A binder for ribosome-binding factor A had to meet two kinds of chemistry at once. The site combined exposed nonpolar side chains, which favor burial, with charged side chains and backbone groups, which are costly to remove from water unless given a polar partner.

The target sequence was: MANYRGGRINEEVRREISVIIRDEIKDPRMTAMVSITAVKVTKDLRYAKVFVSIFGKNEDEKNETFAALKSASGYIRKEIGQRINLRNTPQILFELDDSISYSMKIEELIEKAKEK

The starting design, a helical minibinder of 63 residues, was: HMSEAEQKALVEREILRLLEKSESNPEEARRHIRFAVAQFLEDGHSLRGARRFYRKFKRFVEQ

Folding the sequences together gives this model.
């Protein structure tokens, strides 16, 4: 039986990881633009698959940024455990998502921000 | 004296200004840029986080 609460956990974890990557990781290899395209947390809270799109000047910059993300997974897990009160803190598994398809959703979000 | 919320709103406006400036970037870069800004605007952030995003974003756009 699907429960829409699972989608809420995925989104909550996505937001916290996005903030941590933006604010907390100071690895000098983090030079490329990183965007989280999806998060899938398993029902037992053992794993969170974090799909990322990385855009940089070249493949070397992308690869170095991805390596920095992977090396930070333990730190990110620790921060998630402190920020979200979950009974089990999931292990963070990063996976590349090689494409961003722009959509009317993106333009709608930007237009909403302009109206405020 | 401005509240933290008001200060964050100003930083967000500067991010949107920078987004407009990025129109000269190649199409592929523009897609990633727009996606990143949209997520930033949708996500919760501190004033410090917004300022840090702005500085990194500016470097990426102006590179």
């Amino acid at each position: 039986m699907a429960n829409y609460r699972g989608g809420r956990i995925n989104e909550e974890v996505r937001r916290e990881i996005s903030v941590i990557i933006r604010d907390e990781i100071k690895d000098p290899r983090m030079t490329a633009m990183v965007s989280i395209t999806a998060v899938k947390v398993t029902k037992d809270l053992r794993y969170a698959k974090v799909f990322v799109s990385i855009f940089g000047k070249n493949e070397d910059e992308k690869n170095e940024t991805f390596a920095a993300l992977k090396s930070a997974s333990g730190y990110i897990r620790k921060e998630i455990g402190q920020r979200i009160n979950l009974r089990n803190t999931p292990q963070i598994l990063f996976e590349l998502d090689d494409s961003i398809s722009y959509s009317m959703k993106i333009e709608e979000l930007i237009e909403k921000a302009k109206e405020k | 004296h401005m509240s933290e919320a008001e200060q964050k709103a100003l930083v967000e406006r500067e991010i949107l200004r920078l987004l407009e400036k990025s129109e000269s970037n190649p199409e592929e870069a523009r897609r990633h840029i727009r996606f990143a800004v949209a997520q930033f605007l949708e996500d919760g952030h501190s004033l410090r986080g917004a300022r840090r995003f702005y500085r990194k974003f500016k470097r990426f756009v102006e590179q």

In each round, swaps were made in the running best binder, and the variant was ranked against it. All structures and binding outcomes were computational predictions, and none was measured experimentally.

## Round 1: positions 35 and 40

The first swaps were phenylalanine 35 to lysine and phenylalanine 40 to tyrosine, both in the binder's second helix. Phe35 had lain against target Ser35, Thr37, Ile100 and Ile106, and Phe40 against target Arg22. If both swaps were made, binding would be expected to be severely compromised. No reliable complex emerged. Burying a lysine charge may have been costly, although neither swap was tested alone.

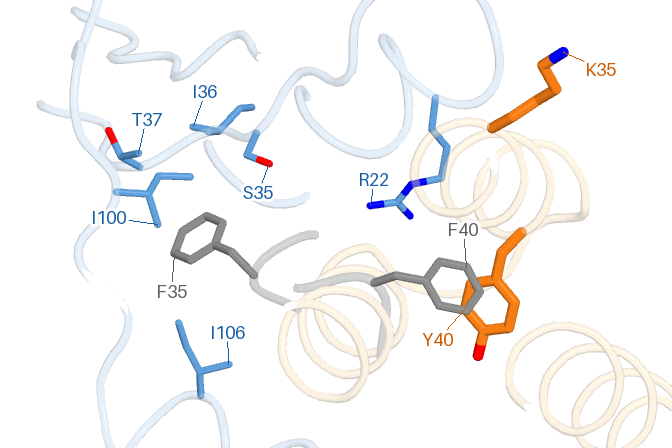
Phenylalanine 35 to lysine and phenylalanine 40 to tyrosine near target Arg22, Thr37 and Ile106, with old side chains gray, new ones orange and target residues blue. In every panel, a dashed line is a polar contact in that particular model; a bond that most other predictions lack is treated as absent in the text.

## Round 2: positions 40 and 52

Here phenylalanine 40 to aspartate was examined with arginine 52 to lysine. Phe40 had rested on target Arg22, while Arg52, in the third helix, had hydrogen-bonded to the target backbone at Arg22 and Ile25. Predicted binding was diminished. The binder's placement became uncertain, perhaps through loss of the ring, of arginine's reach, or of both.

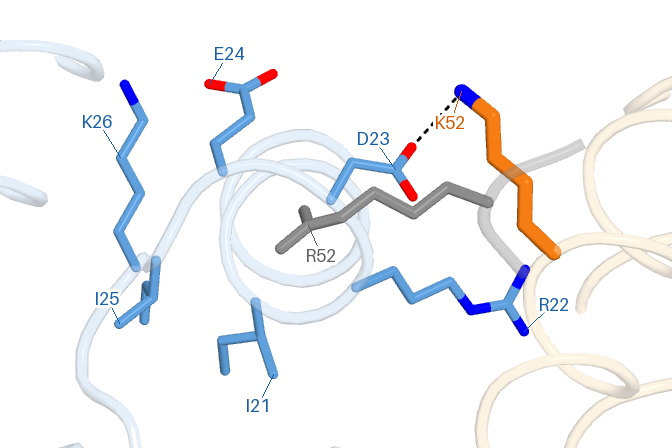
Arginine 52 to lysine near target Arg22 and Ile25.

## Round 3: positions 36 and 41

As for alanine 36 to isoleucine and leucine 41 to glutamate, which replaced second-helix contacts with target Met33 and Ala113 respectively, the binder was predicted to end up binding far worse. New contacts could not be assigned. Crowding at 36 and a charge on a nonpolar surface at 41 were both plausible causes.

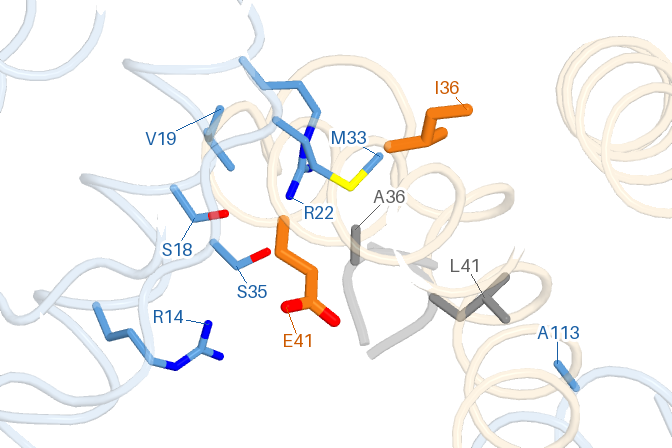
Alanine 36 to isoleucine and leucine 41 to glutamate near target Met33 and Ala113.

## Round 4: positions 31 and 41

Arginine 31 to tryptophan accompanied leucine 41 to phenylalanine in the second helix. Arg31 had only grazed target Ile100, and Leu41 had met target Ala113. Against the running best, computed binding was far worse. The model settled on no clear arrangement, possibly because one or both rings were too bulky.

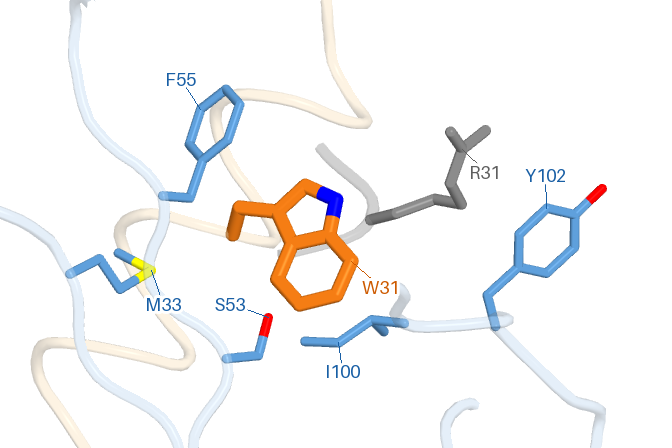
Arginine 31 to tryptophan near target Ile100 and Tyr102.

## Round 5: position 60

Phenylalanine 60 to leucine replaced a third-helix ring that had covered target Met33 and Phe55. If this swap were made, the model predicted, binding would be compromised. The leucine could not be placed with confidence, suggesting that the starting design depended on the larger side chain to cover this nonpolar patch.

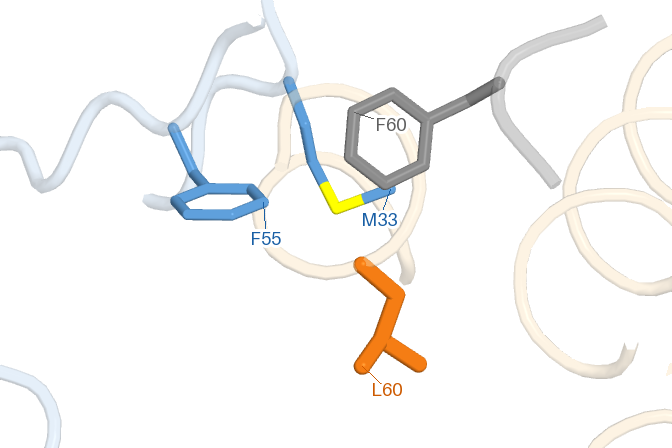
Phenylalanine 60 to leucine beside target Met33 and Phe55.

## Round 6: positions 40 and 53

This round examined phenylalanine 40 to tyrosine with phenylalanine 53 to methionine, the latter in the third helix. Both original rings had leaned on target Arg22. Modeled binding was greatly diminished, and no dependable structure resulted. Tyr40 was shared with round 1, which cast suspicion on its hydroxyl without isolating it.

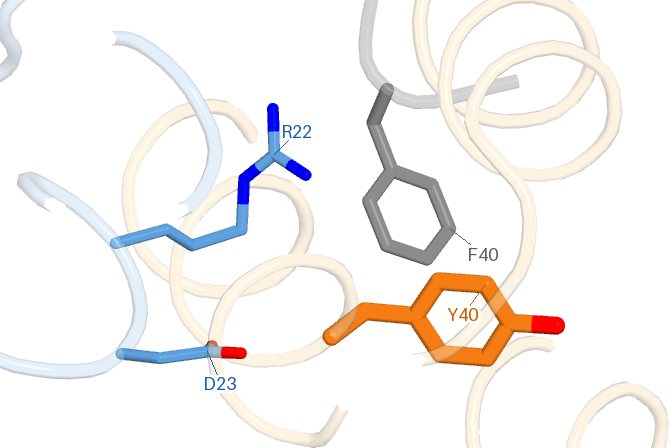
Phenylalanine 40 to tyrosine beside target Arg22 and Asp23.

## Round 7: positions 34 and 41

Arginine 34 to leucine was paired with leucine 41 to valine. From the second helix, Arg34 had formed a salt bridge with target Glu107 and touched Ile110, while Leu41 had met target Ala113. The binder ended up with far worse predicted binding and no well-defined position. Either the missing charge pair or valine's shorter reach could have contributed.

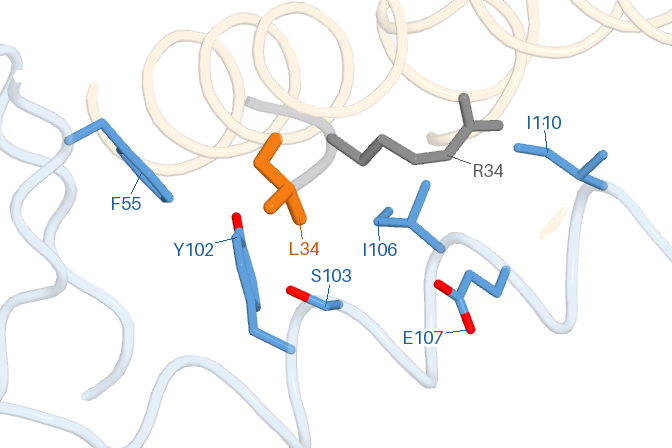
Arginine 34 to leucine near target Glu107 and Ile110.

## Round 8: positions 20 and 42

Glutamate 20 to phenylalanine, in the first helix, came with glutamate 42 to phenylalanine, in the second. Glu20 had brushed target Lys114, and Glu42 had lain along target Leu109. Relative to the running best, the prediction was far worse. The complex was unresolved, but removing acids near a lysine-bearing target helix may have been unfavorable.

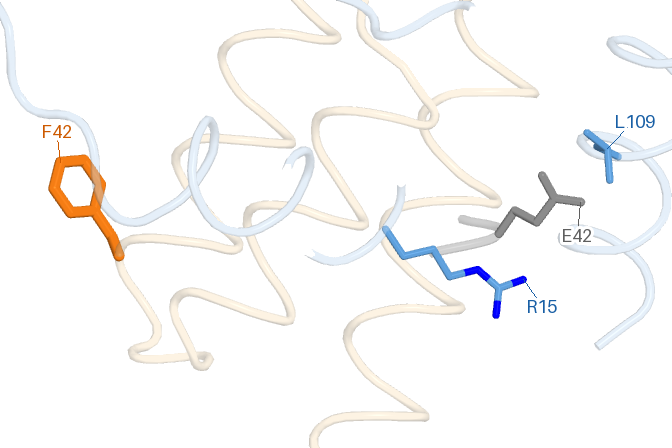
Glutamate 42 to phenylalanine near target Arg15 and Leu109.

## Round 9: position 33

Isoleucine 33 to phenylalanine altered a second-helix residue that had scarcely reached target Met33. If this swap were made, binding would be expected to improve greatly, and the variant became the running best. The new ring lay against target Met33 and Phe55, apparently filling space that isoleucine had left open. Binder Phe53 and Lys56 also gained contact with target Met33 and Ala32 respectively, and binder Asp43 made a backbone hydrogen bond to target Arg15. Binder Glu28 no longer met target Phe55.

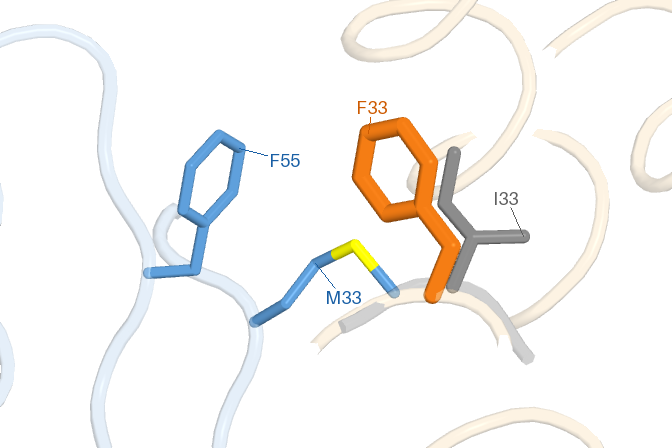
Isoleucine 33 to phenylalanine beside target Met33 and Phe55.

## Round 10: positions 56 and 60

Here lysine 56 to isoleucine and phenylalanine 60 to leucine were examined in the third helix. Lys56 had hydrogen-bonded to the target backbone at Met30 and Ala32 and lain along Thr31 to Met33. Phe60 by then touched target Ala32, Met33 and Phe55 to Lys57. Predicted binding was enhanced, and both swaps were carried forward.

Ile56 rested on target Thr31 and Met33, and Leu60 on target Phe55 and Gly56. Binder Arg52 exchanged its hydrogen bond to the target backbone at Arg22 for one at Met30. Since Leu60 alone had fared worse in round 5, Phe33 or Ile56 may have made the ring at 60 dispensable by covering target Met33. The two swaps' contributions could not be separated.

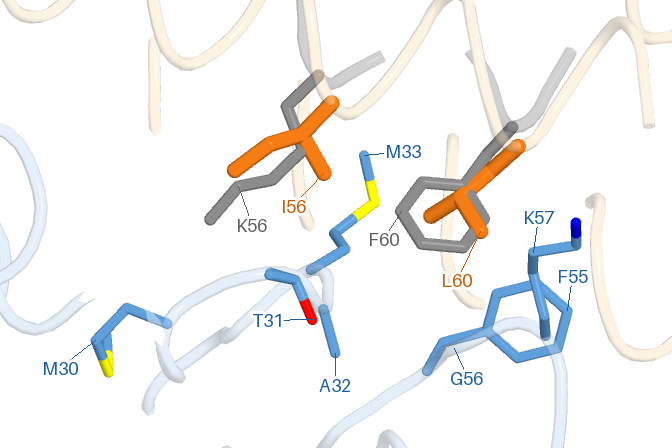
Lysine 56 to isoleucine and phenylalanine 60 to leucine near target Thr31, Met33 and Phe55.

## Round 11: position 33

As for phenylalanine 33 to tyrosine, which added a hydroxyl to the ring contacting target Met33 and Phe55, the binder was expected to bind far worse. Tyr33 kept no stable contact with the target, and binder Arg52, Ile56 and Gln63 lost target Ile25, Thr31 and Lys57 respectively. The hydroxyl probably lacked room or a polar partner.

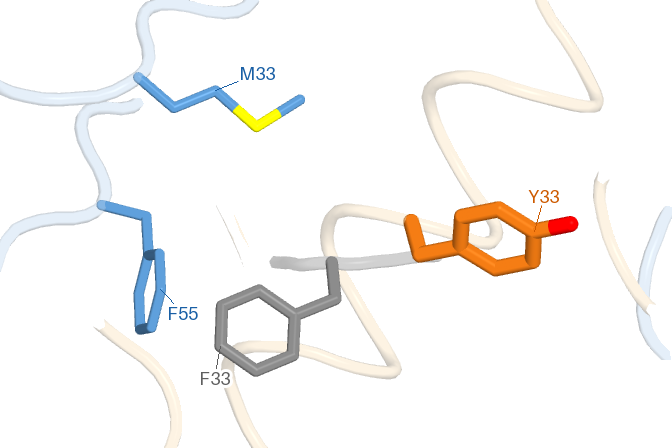
Phenylalanine 33 to tyrosine beside target Met33 and Phe55.

## Round 12: position 33

Phenylalanine 33 to threonine put a small, branched side chain where the ring had met target Met33 and Phe55. Compared with the running best, computed binding was worse. Thr33 still touched both residues, and binder Glu42 gained a salt bridge with target Lys105, but threonine presumably buried less nonpolar surface.

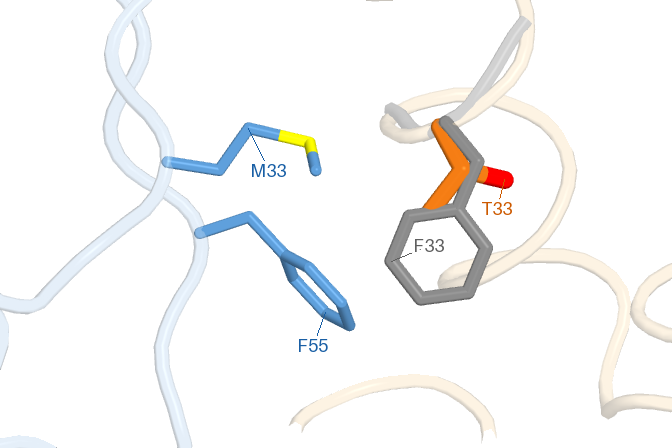
Phenylalanine 33 to threonine beside target Met33 and Phe55.

## Round 13: positions 40 and 53

Phenylalanine 40 to proline and phenylalanine 53 to leucine replaced rings that touched target Arg22 and Met33 respectively. If these swaps were made, predicted binding would be badly compromised. The model gave no trustworthy complex. Proline, lacking a backbone amide hydrogen, may have disrupted the second helix, though Leu53 could also have contributed.

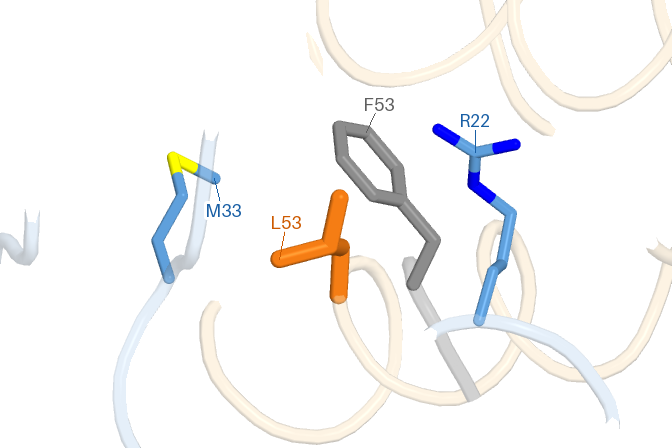
Phenylalanine 53 to leucine near target Arg22 and Met33.

## Round 14: position 40

Here phenylalanine 40 to glutamine was examined, exchanging the ring on target Arg22 for an amide. Predicted binding was sharply diminished. Yet Gln40 hydrogen-bonded to that arginine, and binder Arg31 and Arg52 gained hydrogen bonds to the target backbone at Ser101 and Arg22. Such bonds compete with water and apparently could not replace an aromatic face against arginine.

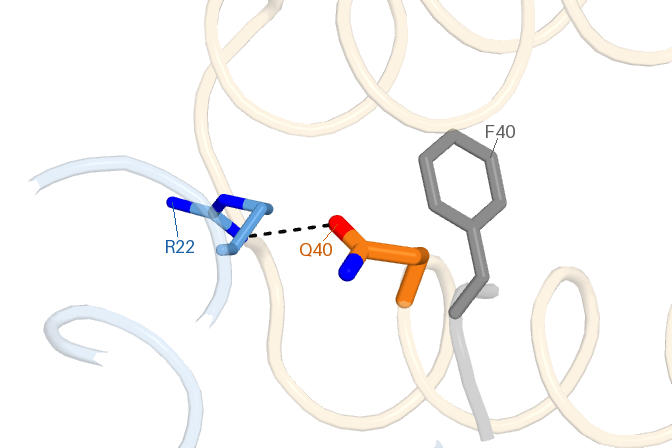
Phenylalanine 40 to glutamine beside target Arg22.

## Round 15: position 48

Arginine 48 to lysine changed a third-helix residue that had lain against target Lys26 despite their like charges. In the model, the binder ended up binding far worse, with no settled placement. Because the charge was preserved, the contacts did not explain so large an effect.

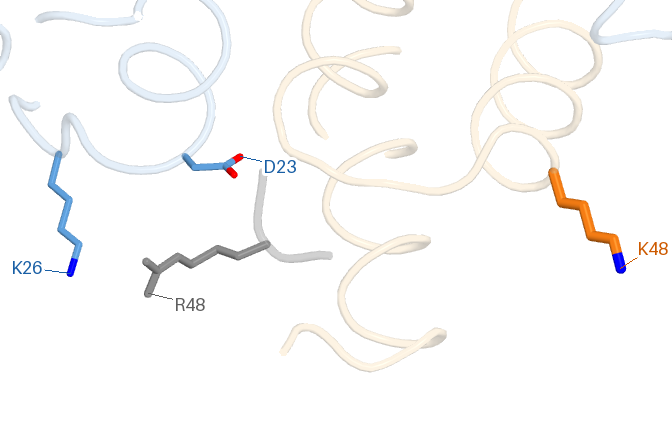
Arginine 48 to lysine near target Asp23 and Lys26.

## Round 16: position 40

Phenylalanine 40 to leucine substituted an aliphatic side chain for the ring on target Arg22. Against the running best, predicted binding was far worse, and the interface was left undefined. Nonpolar character alone seemed insufficient, consistent with an attraction between the aromatic ring and arginine's flat, cationic group.

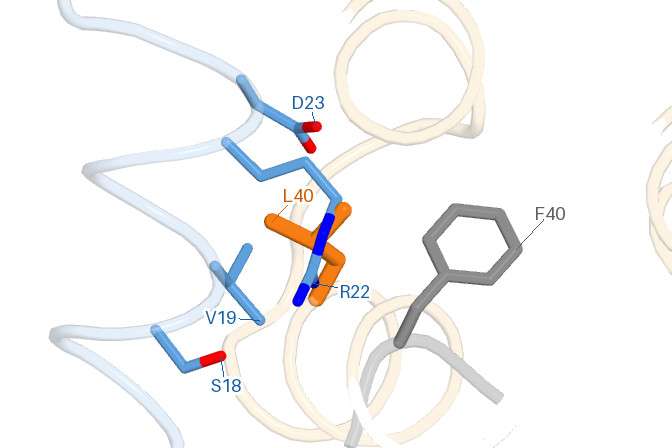
Phenylalanine 40 to leucine near target Val19 and Arg22.

## Round 17: positions 38 and 40

Alanine 38 to arginine joined phenylalanine 40 to leucine in the second helix, where the original residues had touched target Ile106 and Arg22 respectively. If both were made, binding would be expected to suffer severely. No credible complex formed in the model. Leu40 alone had already ranked far worse, so the arginine evidently offered no rescue, and its own effect remained unknown.

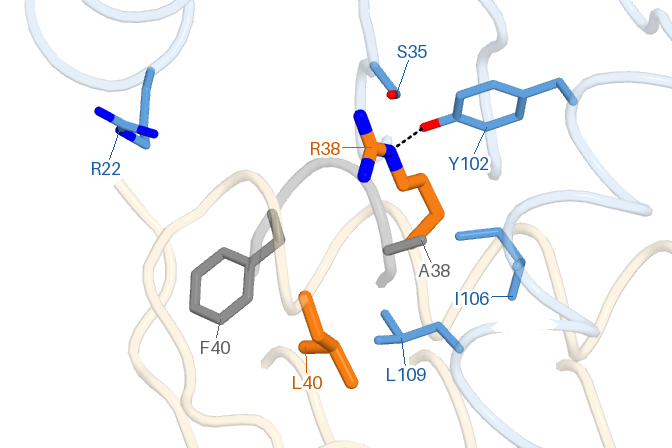
Alanine 38 to arginine and phenylalanine 40 to leucine near target Arg22, Ile106 and Leu109.

## Round 18: position 16

This round examined leucine 16 to phenylalanine, at a first-helix contact with target Ala113. Computed binding was greatly diminished. The ring reached target Ile110, Ala113 and Lys114, but binder Arg52 lost its hydrogen bond to target Met30, and binder Ile56 left target Thr31. Added bulk on one side may have displaced the binder on the other.

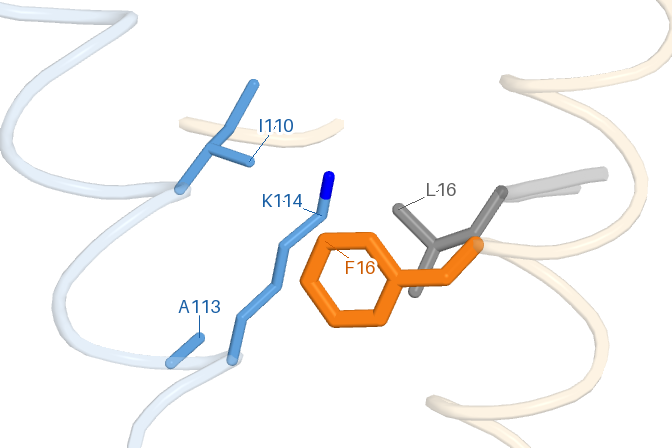
Leucine 16 to phenylalanine near target Ile110, Ala113 and Lys114.

## Round 19: position 32

As for histidine 32 to phenylalanine, which replaced a second-helix residue that hydrogen-bonded to target Ser53 and rested on target Phe55, the binder was predicted to bind far worse. Its position became uncertain. Phenylalanine kept a ring but lacked histidine's nitrogens, so the lost hydrogen bond was a likely cause.

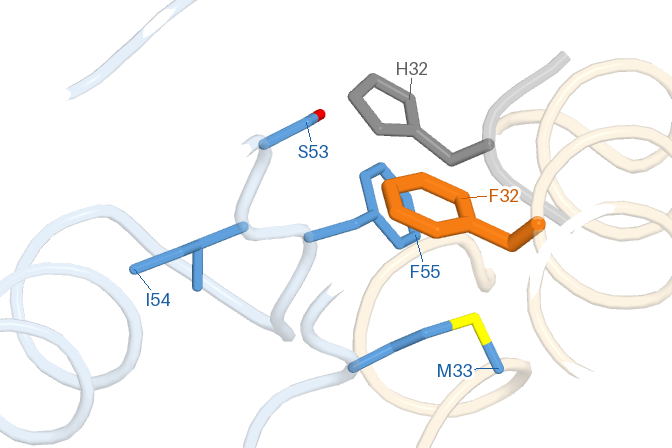
Histidine 32 to phenylalanine near target Ser53 and Phe55.

## What the predictions favored

The best design overall came from round 10 and ranked far above the start in predicted binding. It carried isoleucine 33 to phenylalanine, lysine 56 to isoleucine and phenylalanine 60 to leucine.

Its sequence was: HMSEAEQKALVEREILRLLEKSESNPEEARRHFRFAVAQFLEDGHSLRGARRFYRIFKRLVEQ

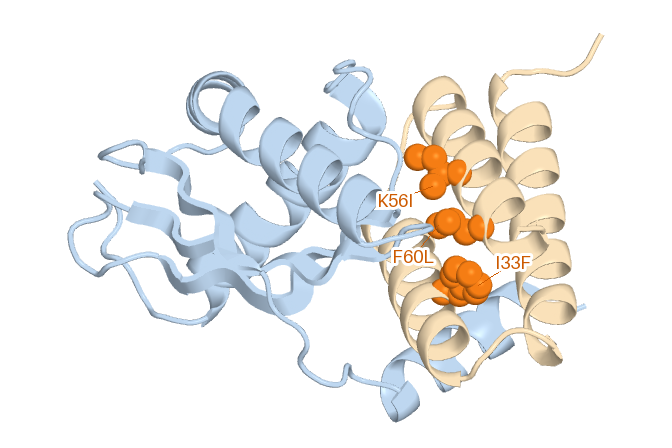
The whole final complex, with the target pale blue, the binder pale orange and side chains differing from the start as orange spheres.

The predictions favored close nonpolar coverage of target Met33 and Phe55. Phenylalanine served best among the residues tried at binder position 33, with Ala36, Phe53, Ile56, Phe57 and Leu60 sharing the patch. They also favored phenylalanine at 40 against target Arg22, a hydrogen-bonding histidine at 32 beside target Ser53, leucine over phenylalanine at 16 and, for unclear reasons, arginine over lysine at 48.

Other modeled contacts were never tested singly. Binder Phe35 lay across target Thr37, Tyr102 and Ile106, binder Asp43 paired with target Arg14, and binder Gln39 and Arg52 hydrogen-bonded to the target backbone.

The predictions argued against a tyrosine hydroxyl at 33, polar or aliphatic replacements at 40, and shrinking residue 60 before target Met33 was otherwise well covered. Added contacts alone were a poor guide: the models favored well-fitted rings at 33 and 40, flanked by polar groups that had specific partners on the target.